# Nanobody mutations against an FHA domain-containing protein

The target was an FHA domain-containing protein from the Parcubacteria group.

Target sequence: MEDTRMGPHSADDTVINKCQAYFQLLIFTFGHKEHIANLKTGNNIIGRTDESDIIIRDCQVSKRHCTIQISPCGAFLSDDGSTNGTFVSCEKVGNSPRKLENGDTIHIGQSLLQFITNV

Starting nanobody, numbered sequentially along the chain: DVQLVESGGGLVQPGGSLRLSCAASGRLFGLVAMGWFRQAPGKEREFVVAINSAGKTKDAVSLEGRFTISRDNAKNTVYLQINSLRPEDTAVYYCASSFSPDASLFSREDRYQYWGQGTLVTVSS

Folding the sequences together gives this model.
């Protein structure tokens, strides 16, 4: 009864794909250079002031405009009582969080935020 | 930034049809709403029709559906089809673009960030 059956362990390492999940916003604001912001796990507050996690230099964006929550269940966008509303794919975000998919466009004020993810 | 150039204006007979084009430059075309406004001699500029990036449209109620907007994202171009032309349709027609997708705001000029130079449509009496 030899336990030489412990052959190559390559089977347990051959299917491991170390693809790191990422979540980003590509941000376009009228009058400003486009840029990319990274989203963290948990809440990402988006708004006009520096108390936000993601700051949008747009006078038509509320101080605290909307929040993207990143969790294992996905990315969810909610409007935080904004004056001008939050839109995804041209539909206003209502009282319930809206699930984001790769390529979705978020419109707030005079700004466009394209949601980008590898998952 | 977006540059907009209208074309297709000219002299037409009453009851005829005309198609205006608005060529856009820049990578944002597929993400913005596009609209048409017009200004008749001695009148305020008025909303005609608009379309957002998802294809939702709104037209001015007073125009009774004679004006149809469409967009071709592959060519970065928006079109205005004008049917059953009348002398009161004589105006300079302007193309404009807006970051806002909200159809309730399509008629508001102050929601459009970029404007073309206009193209003249004259409908003979």
């Amino acid at each position: 009864m030899e336990d030489t059956r412990m052959g190559p362990h390559s089977a347990d390492d051959t299917v491991i794909n170390k693809c790191q999940a990422y979540f980003q916003l590509l941000i376009f604001t009228f009058g400003h250079k486009e840029h990319i912001a990274n989203l963290k796990t948990g809440n990402n507050i988006i708004g006009r002031t520096d108390e936000s996690d993601i700051i949008i230099r747009d006078c038509q964006v509320s101080k605290r405009h909307c929040t993207i929550q990143i969790s294992p269940c996905g990315a969810f966008l909610s409007d935080d009582g904004s004056t001008n509303g939050t839109f995804v794919s041209c539909e206003k975000v209502g009282n319930s969080p809206r699930k984001l998919e790769n390529g979705d466009t978020i419109h707030i004020g005079q700004s466009l935020l394209q949601f980008i993810t590898n998952v | 930034d977006v540059q907009l150039v209208e074309s297709g204006g000219g002299l037409v007979q009453p009851g005829g049809s005309l198609r205006l084009s608005c060529a856009a430059s820049g990578r944002l075309f597929g993400l913005v709403a596009m609209g048409w406004f017009r200004q008749a001699p001695g009148k305020e500029r008025e909303f005609v029709v608009a379309i957002n990036s998802a294809g939702k449209t709104k037209d001015a109620v007073s125009l009774e559906g004679r004006f149809t907007i469409s967009r071709d994202n592959a060519k970065n171009t928006v079109y205005l089809q004008i049917n059953s032309l009348r002398p009161e349709d004589t105006a300079v027609y302007y193309c404009a673009s807006s970051f806002s997708p909200d159809a309730s705001l399509f008629s508001r000029e102050d929601r459009y960030q970029y404007w073309g130079q206009g193209t003249l449509v004259t409908v003979s009496s």

All structures and binding outcomes described here were computed predictions, not measurements.

## 1. Positions 31 and 103

The first mutant changed Leu31 to Phe in CDR1 and Ala103 to Pro in CDR3. Leu31 had only grazed the target's Phe28, Thr105, Leu112 and Gln114, and Ala103 had no lasting contact.

Computed binding went up, and the mutant became the template for further mutations. Phe31 rested on target Thr105 and Leu112 and made a backbone hydrogen bond to His107, while Pro103 formed no lasting contact. The larger ring probably covered these strands better, although proline could also have helped by stiffening CDR3.

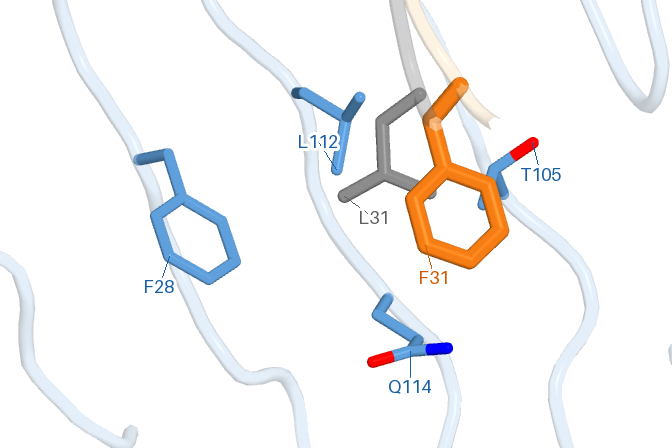
Leu31 to Phe near target Phe28, Thr105, Leu112 and Gln114, with the old side chain gray, the new one orange and target residues blue. Each close-up shows one of several predicted models, with close polar atoms joined by dashes; only those that persist from model to model count as bonds in the text.

## 2. Positions 54 and 101

This mutant combined Ala54 to Asp in CDR2 with Pro101 to Ser in CDR3. Both original residues touched target Cys90, and Pro101 also lay against Phe87 and His107.

It ranked far lower and was discarded. No reliable binding pose emerged. Added charge beside the cysteine, loss of the nonpolar proline ring, or both may have been responsible.

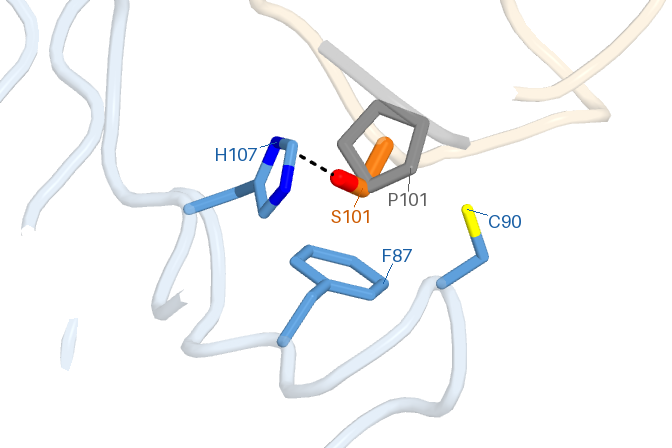
Pro101 to Ser, with target Phe87, Cys90 and His107.

## 3. Position 27

In CDR1, Arg27 to Asn replaced a residue that leaned on target Phe28 and formed a salt bridge with Glu34.

The mutation was predicted to impair binding, so the template stood. Asn27 kept neither contact, presumably because a short, neutral side chain could not supply arginine's reach or positive charge.

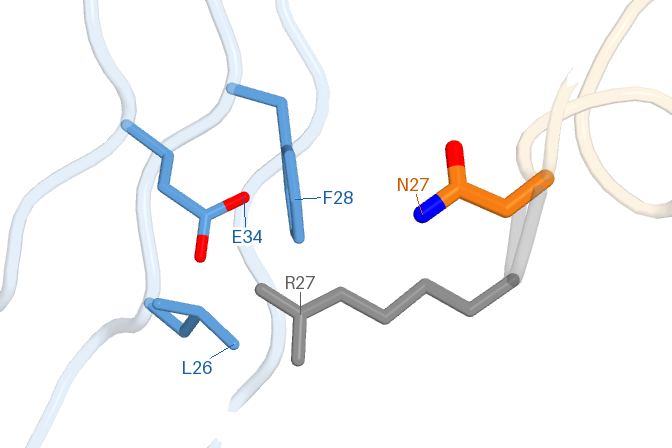
Arg27 to Asn, with target Leu26, Phe28 and Glu34.

## 4. Positions 30 and 32

Gly30 to Arg and Val32 to Ile altered CDR1 residues that had no persistent contact with the target.

The mutant came out ahead in the prediction and became the template. Neither new residue engaged the target, so contacts did not explain the gain. An effect on loop shape was possible, but could not be assigned to either mutation.

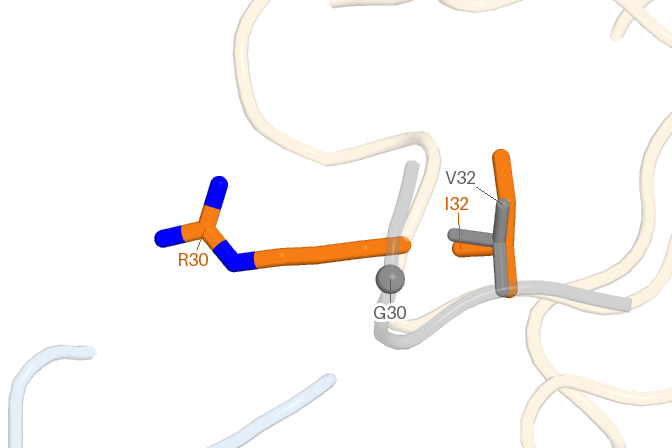
Gly30 to Arg and Val32 to Ile, with no target residue near enough to draw.

## 5. Positions 99 and 101

Phe99 to His was paired with Pro101 to Leu, both in CDR3. Phe99 had lain against target Gln110 and Ser111, and Pro101 against Phe87, Cys90 and His107.

Computed binding fell sharply, and the pair was rejected. The nanobody could not be placed with confidence. Histidine is more polar than phenylalanine, and leucine lacks proline's backbone constraint, so either might have unsettled the loop.

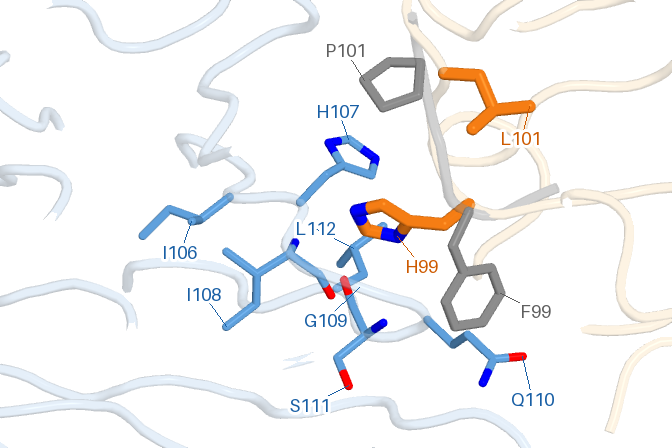
Phe99 to His and Pro101 to Leu, overlaid on the template's pose beside target residues Ile106 through Leu112.

## 6. Positions 28 and 101

Here the mutations were Leu28 to Met and Pro101 to Phe. Leu28, in CDR1, touched target Phe28, while Pro101 sat against Phe87, Cys90 and His107.

The mutant came out far behind in the prediction and was set aside. Its pose was uncertain. Phenylalanine may have been too bulky for proline's place, though the flexible methionine could have contributed.

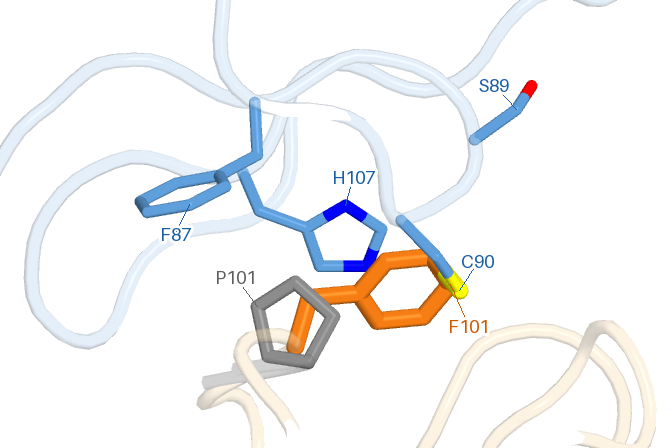
Pro101 to Phe, with target Phe87, Ser89, Cys90 and His107.

## 7. Position 102

Asp102 to Phe changed a CDR3 residue that rested against the ring of target Phe87.

This was predicted to impair binding severely, and the template kept Asp102. No dependable pose was found. Although aromatic rings often pair well, the small, charged aspartate may have suited the available space or the loop's shape better.

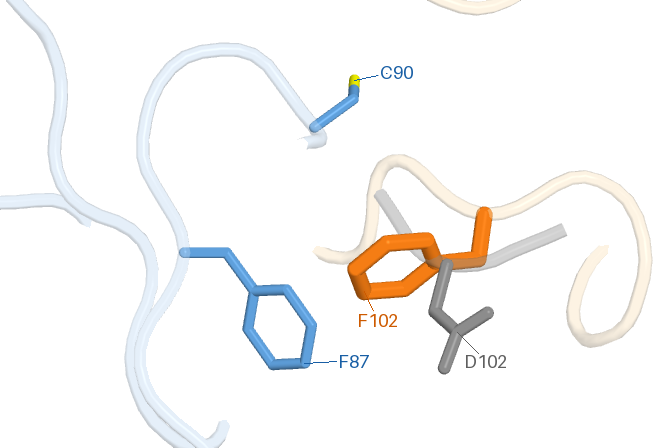
Asp102 to Phe, with target Phe87 and Cys90.

## 8. Positions 54 and 102

Ala54 to Ile and Asp102 to Thr replaced residues that touched target Cys90 and Phe87, respectively.

The mutant ranked much lower and was dropped. Ile54 still met Cys90, but Thr102 only brushed Phe87. That weakened contact fitted a specific need for aspartate, although added bulk at position 54 could also have mattered.

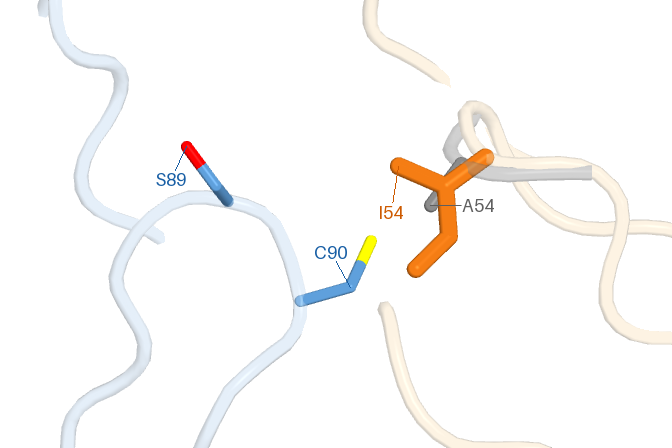
Ala54 to Ile, with target Ser89 and Cys90.

## 9. Positions 27 and 31

Arg27 to Lys accompanied Phe31 to Leu. Arg27 had contacted target Phe28 and Glu34. Phe31 had covered Thr105 and Leu112, with a backbone hydrogen bond to His107.

Computed binding went down, leaving the template unchanged. Lys27 preserved both the packing and the salt bridge. Leu31 kept the hydrogen bond and Leu112 but no longer packed against Thr105. Reduced coverage was the likelier cause, though a cost from lysine could not be excluded.

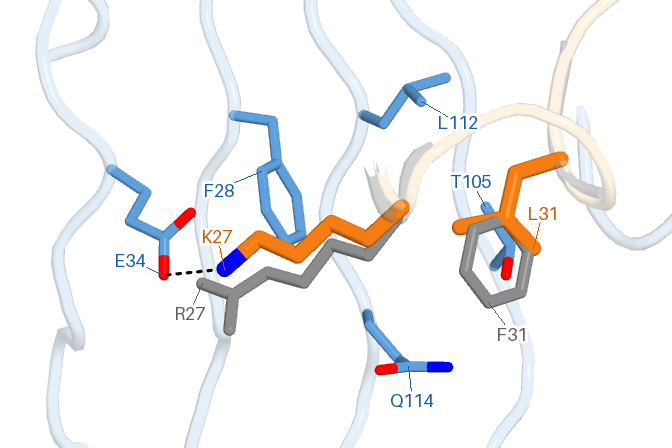
Arg27 to Lys and Phe31 to Leu, with target Phe28, Glu34, Thr105, Leu112 and Gln114.

## 10. Position 101

Pro101 to Thr was made alone, at the CDR3 position touching target Phe87, Cys90 and His107.

The prediction put this mutant far behind, and proline stayed. Thr101 reached Cys90 and His107 but lost Phe87. Elsewhere, nanobody Arg27 left target Phe28, and nanobody Arg111 gained a hydrogen bond to target Gln60. This isolated mutation suggested that proline's compact shape and rigid backbone mattered, consistent with the mutants carrying Ser, Leu or Phe there.

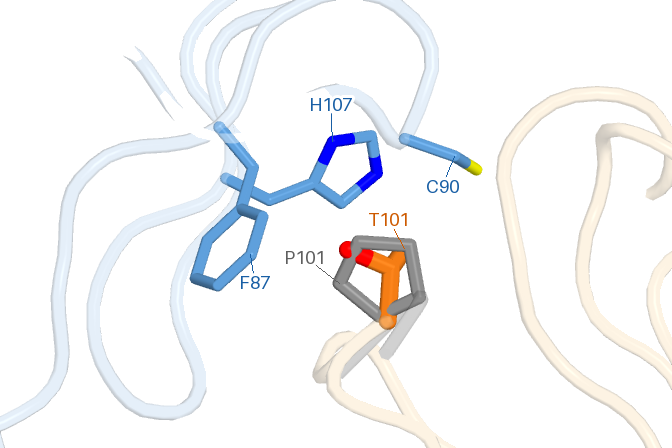
Pro101 to Thr, with target Phe87, Cys90 and His107.

## 11. Positions 31 and 114

Phe31 to Tyr was combined with Tyr114 to Asp in CDR3. Phe31 had engaged target Thr105, His107 and Leu112, and Tyr114 had rested on target Phe30.

The mutant ranked lower and was not kept. Tyr31 retained phenylalanine's contacts, whereas Asp114 scarcely reached Phe30. Nanobody Arg111 gained contact with target Gln60, and Arg27 lost its packing against target Phe28. Losing the ring at position 114 probably hurt, although the added hydroxyl at 31 was not tested separately.

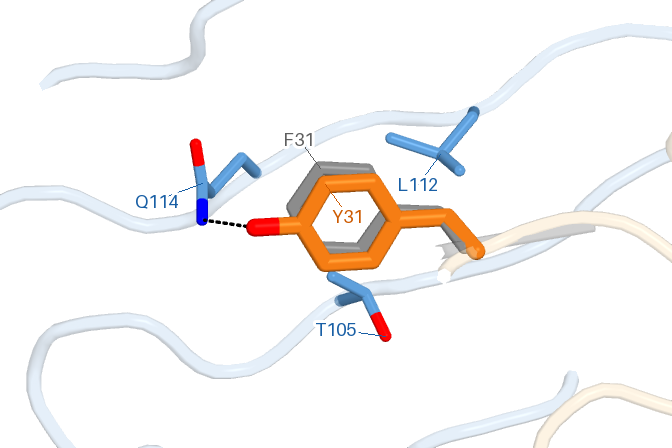
Phe31 to Tyr, with target Thr105, Leu112 and Gln114.

## 12. Positions 52 and 101

Asn52 to Leu in CDR2 was joined by Pro101 to Ser. Both original residues touched target Cys90, with Pro101 also meeting Phe87 and His107.

Computed binding dropped steeply, and the template was retained. The model gave no trustworthy pose. Given the threonine result, losing proline was a plausible explanation, leaving the effect of Leu52 unknown.

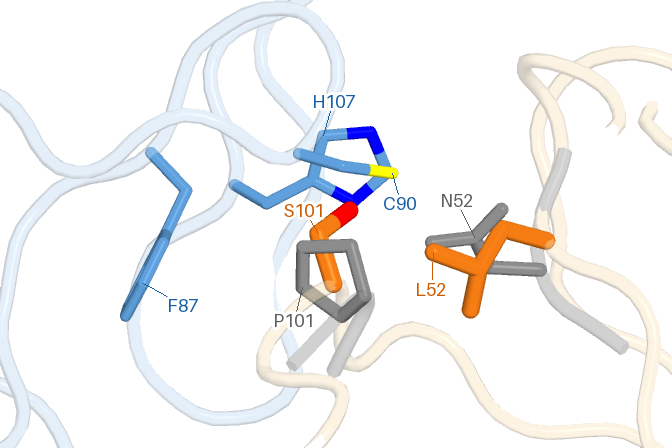
Asn52 to Leu and Pro101 to Ser, with target Phe87, Cys90 and His107.

## 13. Positions 31 and 113

This mutant carried Phe31 to Leu and, in CDR3, Gln113 to Asn. Phe31 had contacted target Thr105, His107 and Leu112, while Gln113 lay on target Phe30.

It came out behind in the prediction and was discarded. Asn113 still touched Phe30, but Leu31 held only Leu112, without the hydrogen bond to His107. Nanobody Phe99 gained target Phe30, while Arg27 lost target Phe28. The pattern again pointed toward a ring at position 31, though shortening residue 113 may have contributed.

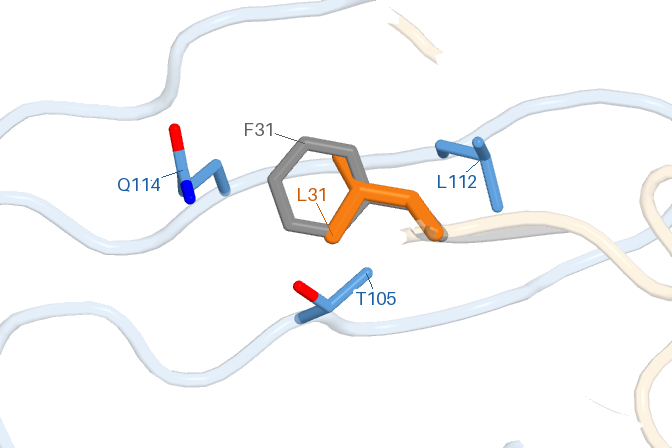
Phe31 to Leu, with target Thr105, Leu112 and Gln114.

## 14. Position 28

Leu28 to Ile moved the branch point of a CDR1 side chain that rested on target Phe28.

The mutation was predicted to improve binding, and this mutant became the template. Ile28 kept Phe28 and also reached target Leu112, while nanobody Phe99 gained contact with target Phe30. Branching nearer the backbone apparently fitted this hydrophobic patch better at the same side-chain size.

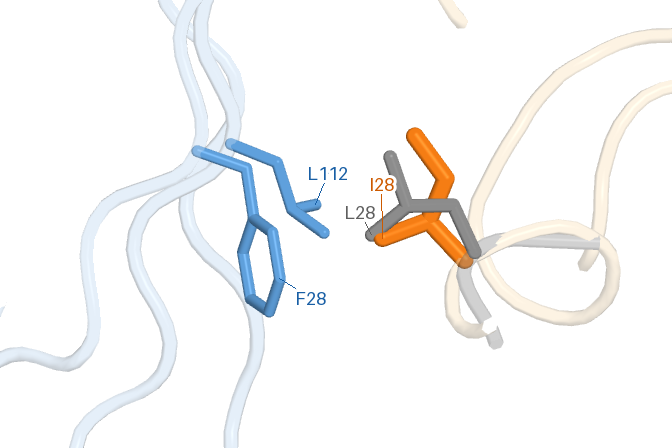
Leu28 to Ile, with target Phe28 and Leu112.

## 15. Positions 31 and 103

Phe31 to Ile was paired with Pro103 to Leu. Phe31 had packed against target Thr105 and Leu112 and hydrogen-bonded to His107. Pro103 had no regular target contact.

The mutant ranked far lower, so the template remained. No convincing pose was obtained. Loss of the aromatic surface, a looser CDR3, or both could have accounted for the result.

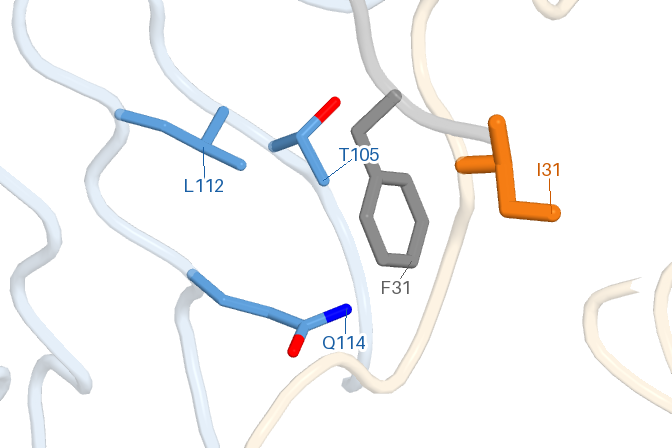
Phe31 to Ile, with target Thr105, Leu112 and Gln114.

## What the predictions favored

The best design was mutant 14, which ranked far higher than the start and had a confidently predicted interface. It carried Leu28 to Ile, Gly30 to Arg, Leu31 to Phe, Val32 to Ile and Ala103 to Pro.

Final sequence: DVQLVESGGGLVQPGGSLRLSCAASGRIFRFIAMGWFRQAPGKEREFVVAINSAGKTKDAVSLEGRFTISRDNAKNTVYLQINSLRPEDTAVYYCASSFSPDPSLFSREDRYQYWGQGTLVTVSS

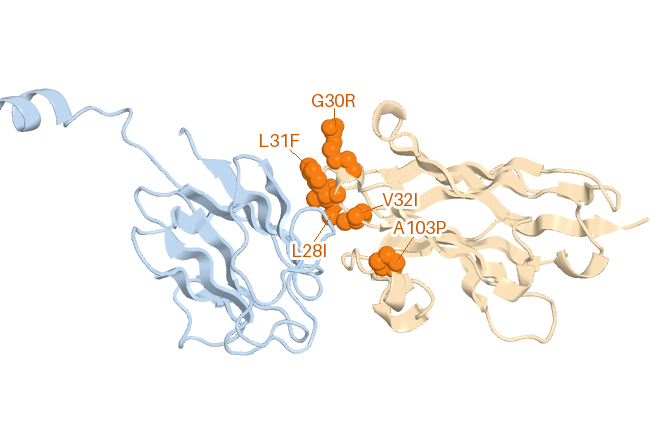
The final complex, with the target pale blue, the nanobody pale orange and side chains differing from the start as orange spheres.

In CDR1, the predictions favored hydrophobic cover for the target's strands: branched Ile28 against Phe28 and Leu112, and aromatic Phe31 against Thr105 and Leu112, its backbone bonding to His107. Position 27 favored a long, positive side chain facing target Glu34.

In CDR3, they favored rigid Pro101 against target Phe87, Cys90 and His107, with small, acidic Asp102 beside Phe87. Nanobody Phe99, Gln113 and Tyr114 gathered around target Phe30, with Phe99 extending across Gln110, Ser111 and Leu112, and Gln113 hydrogen-bonding to Gln110. In CDR2, compact Asn52 and Ala54 met target Cys90. These last five positions were changed only in pairs, so their preferences were less certain.

The clearest changes to avoid were replacing Pro101, putting a bulky ring at 102 and placing a short, neutral residue at 27. Paired mutations also argued against giving up the rings at 31, 99 and 114.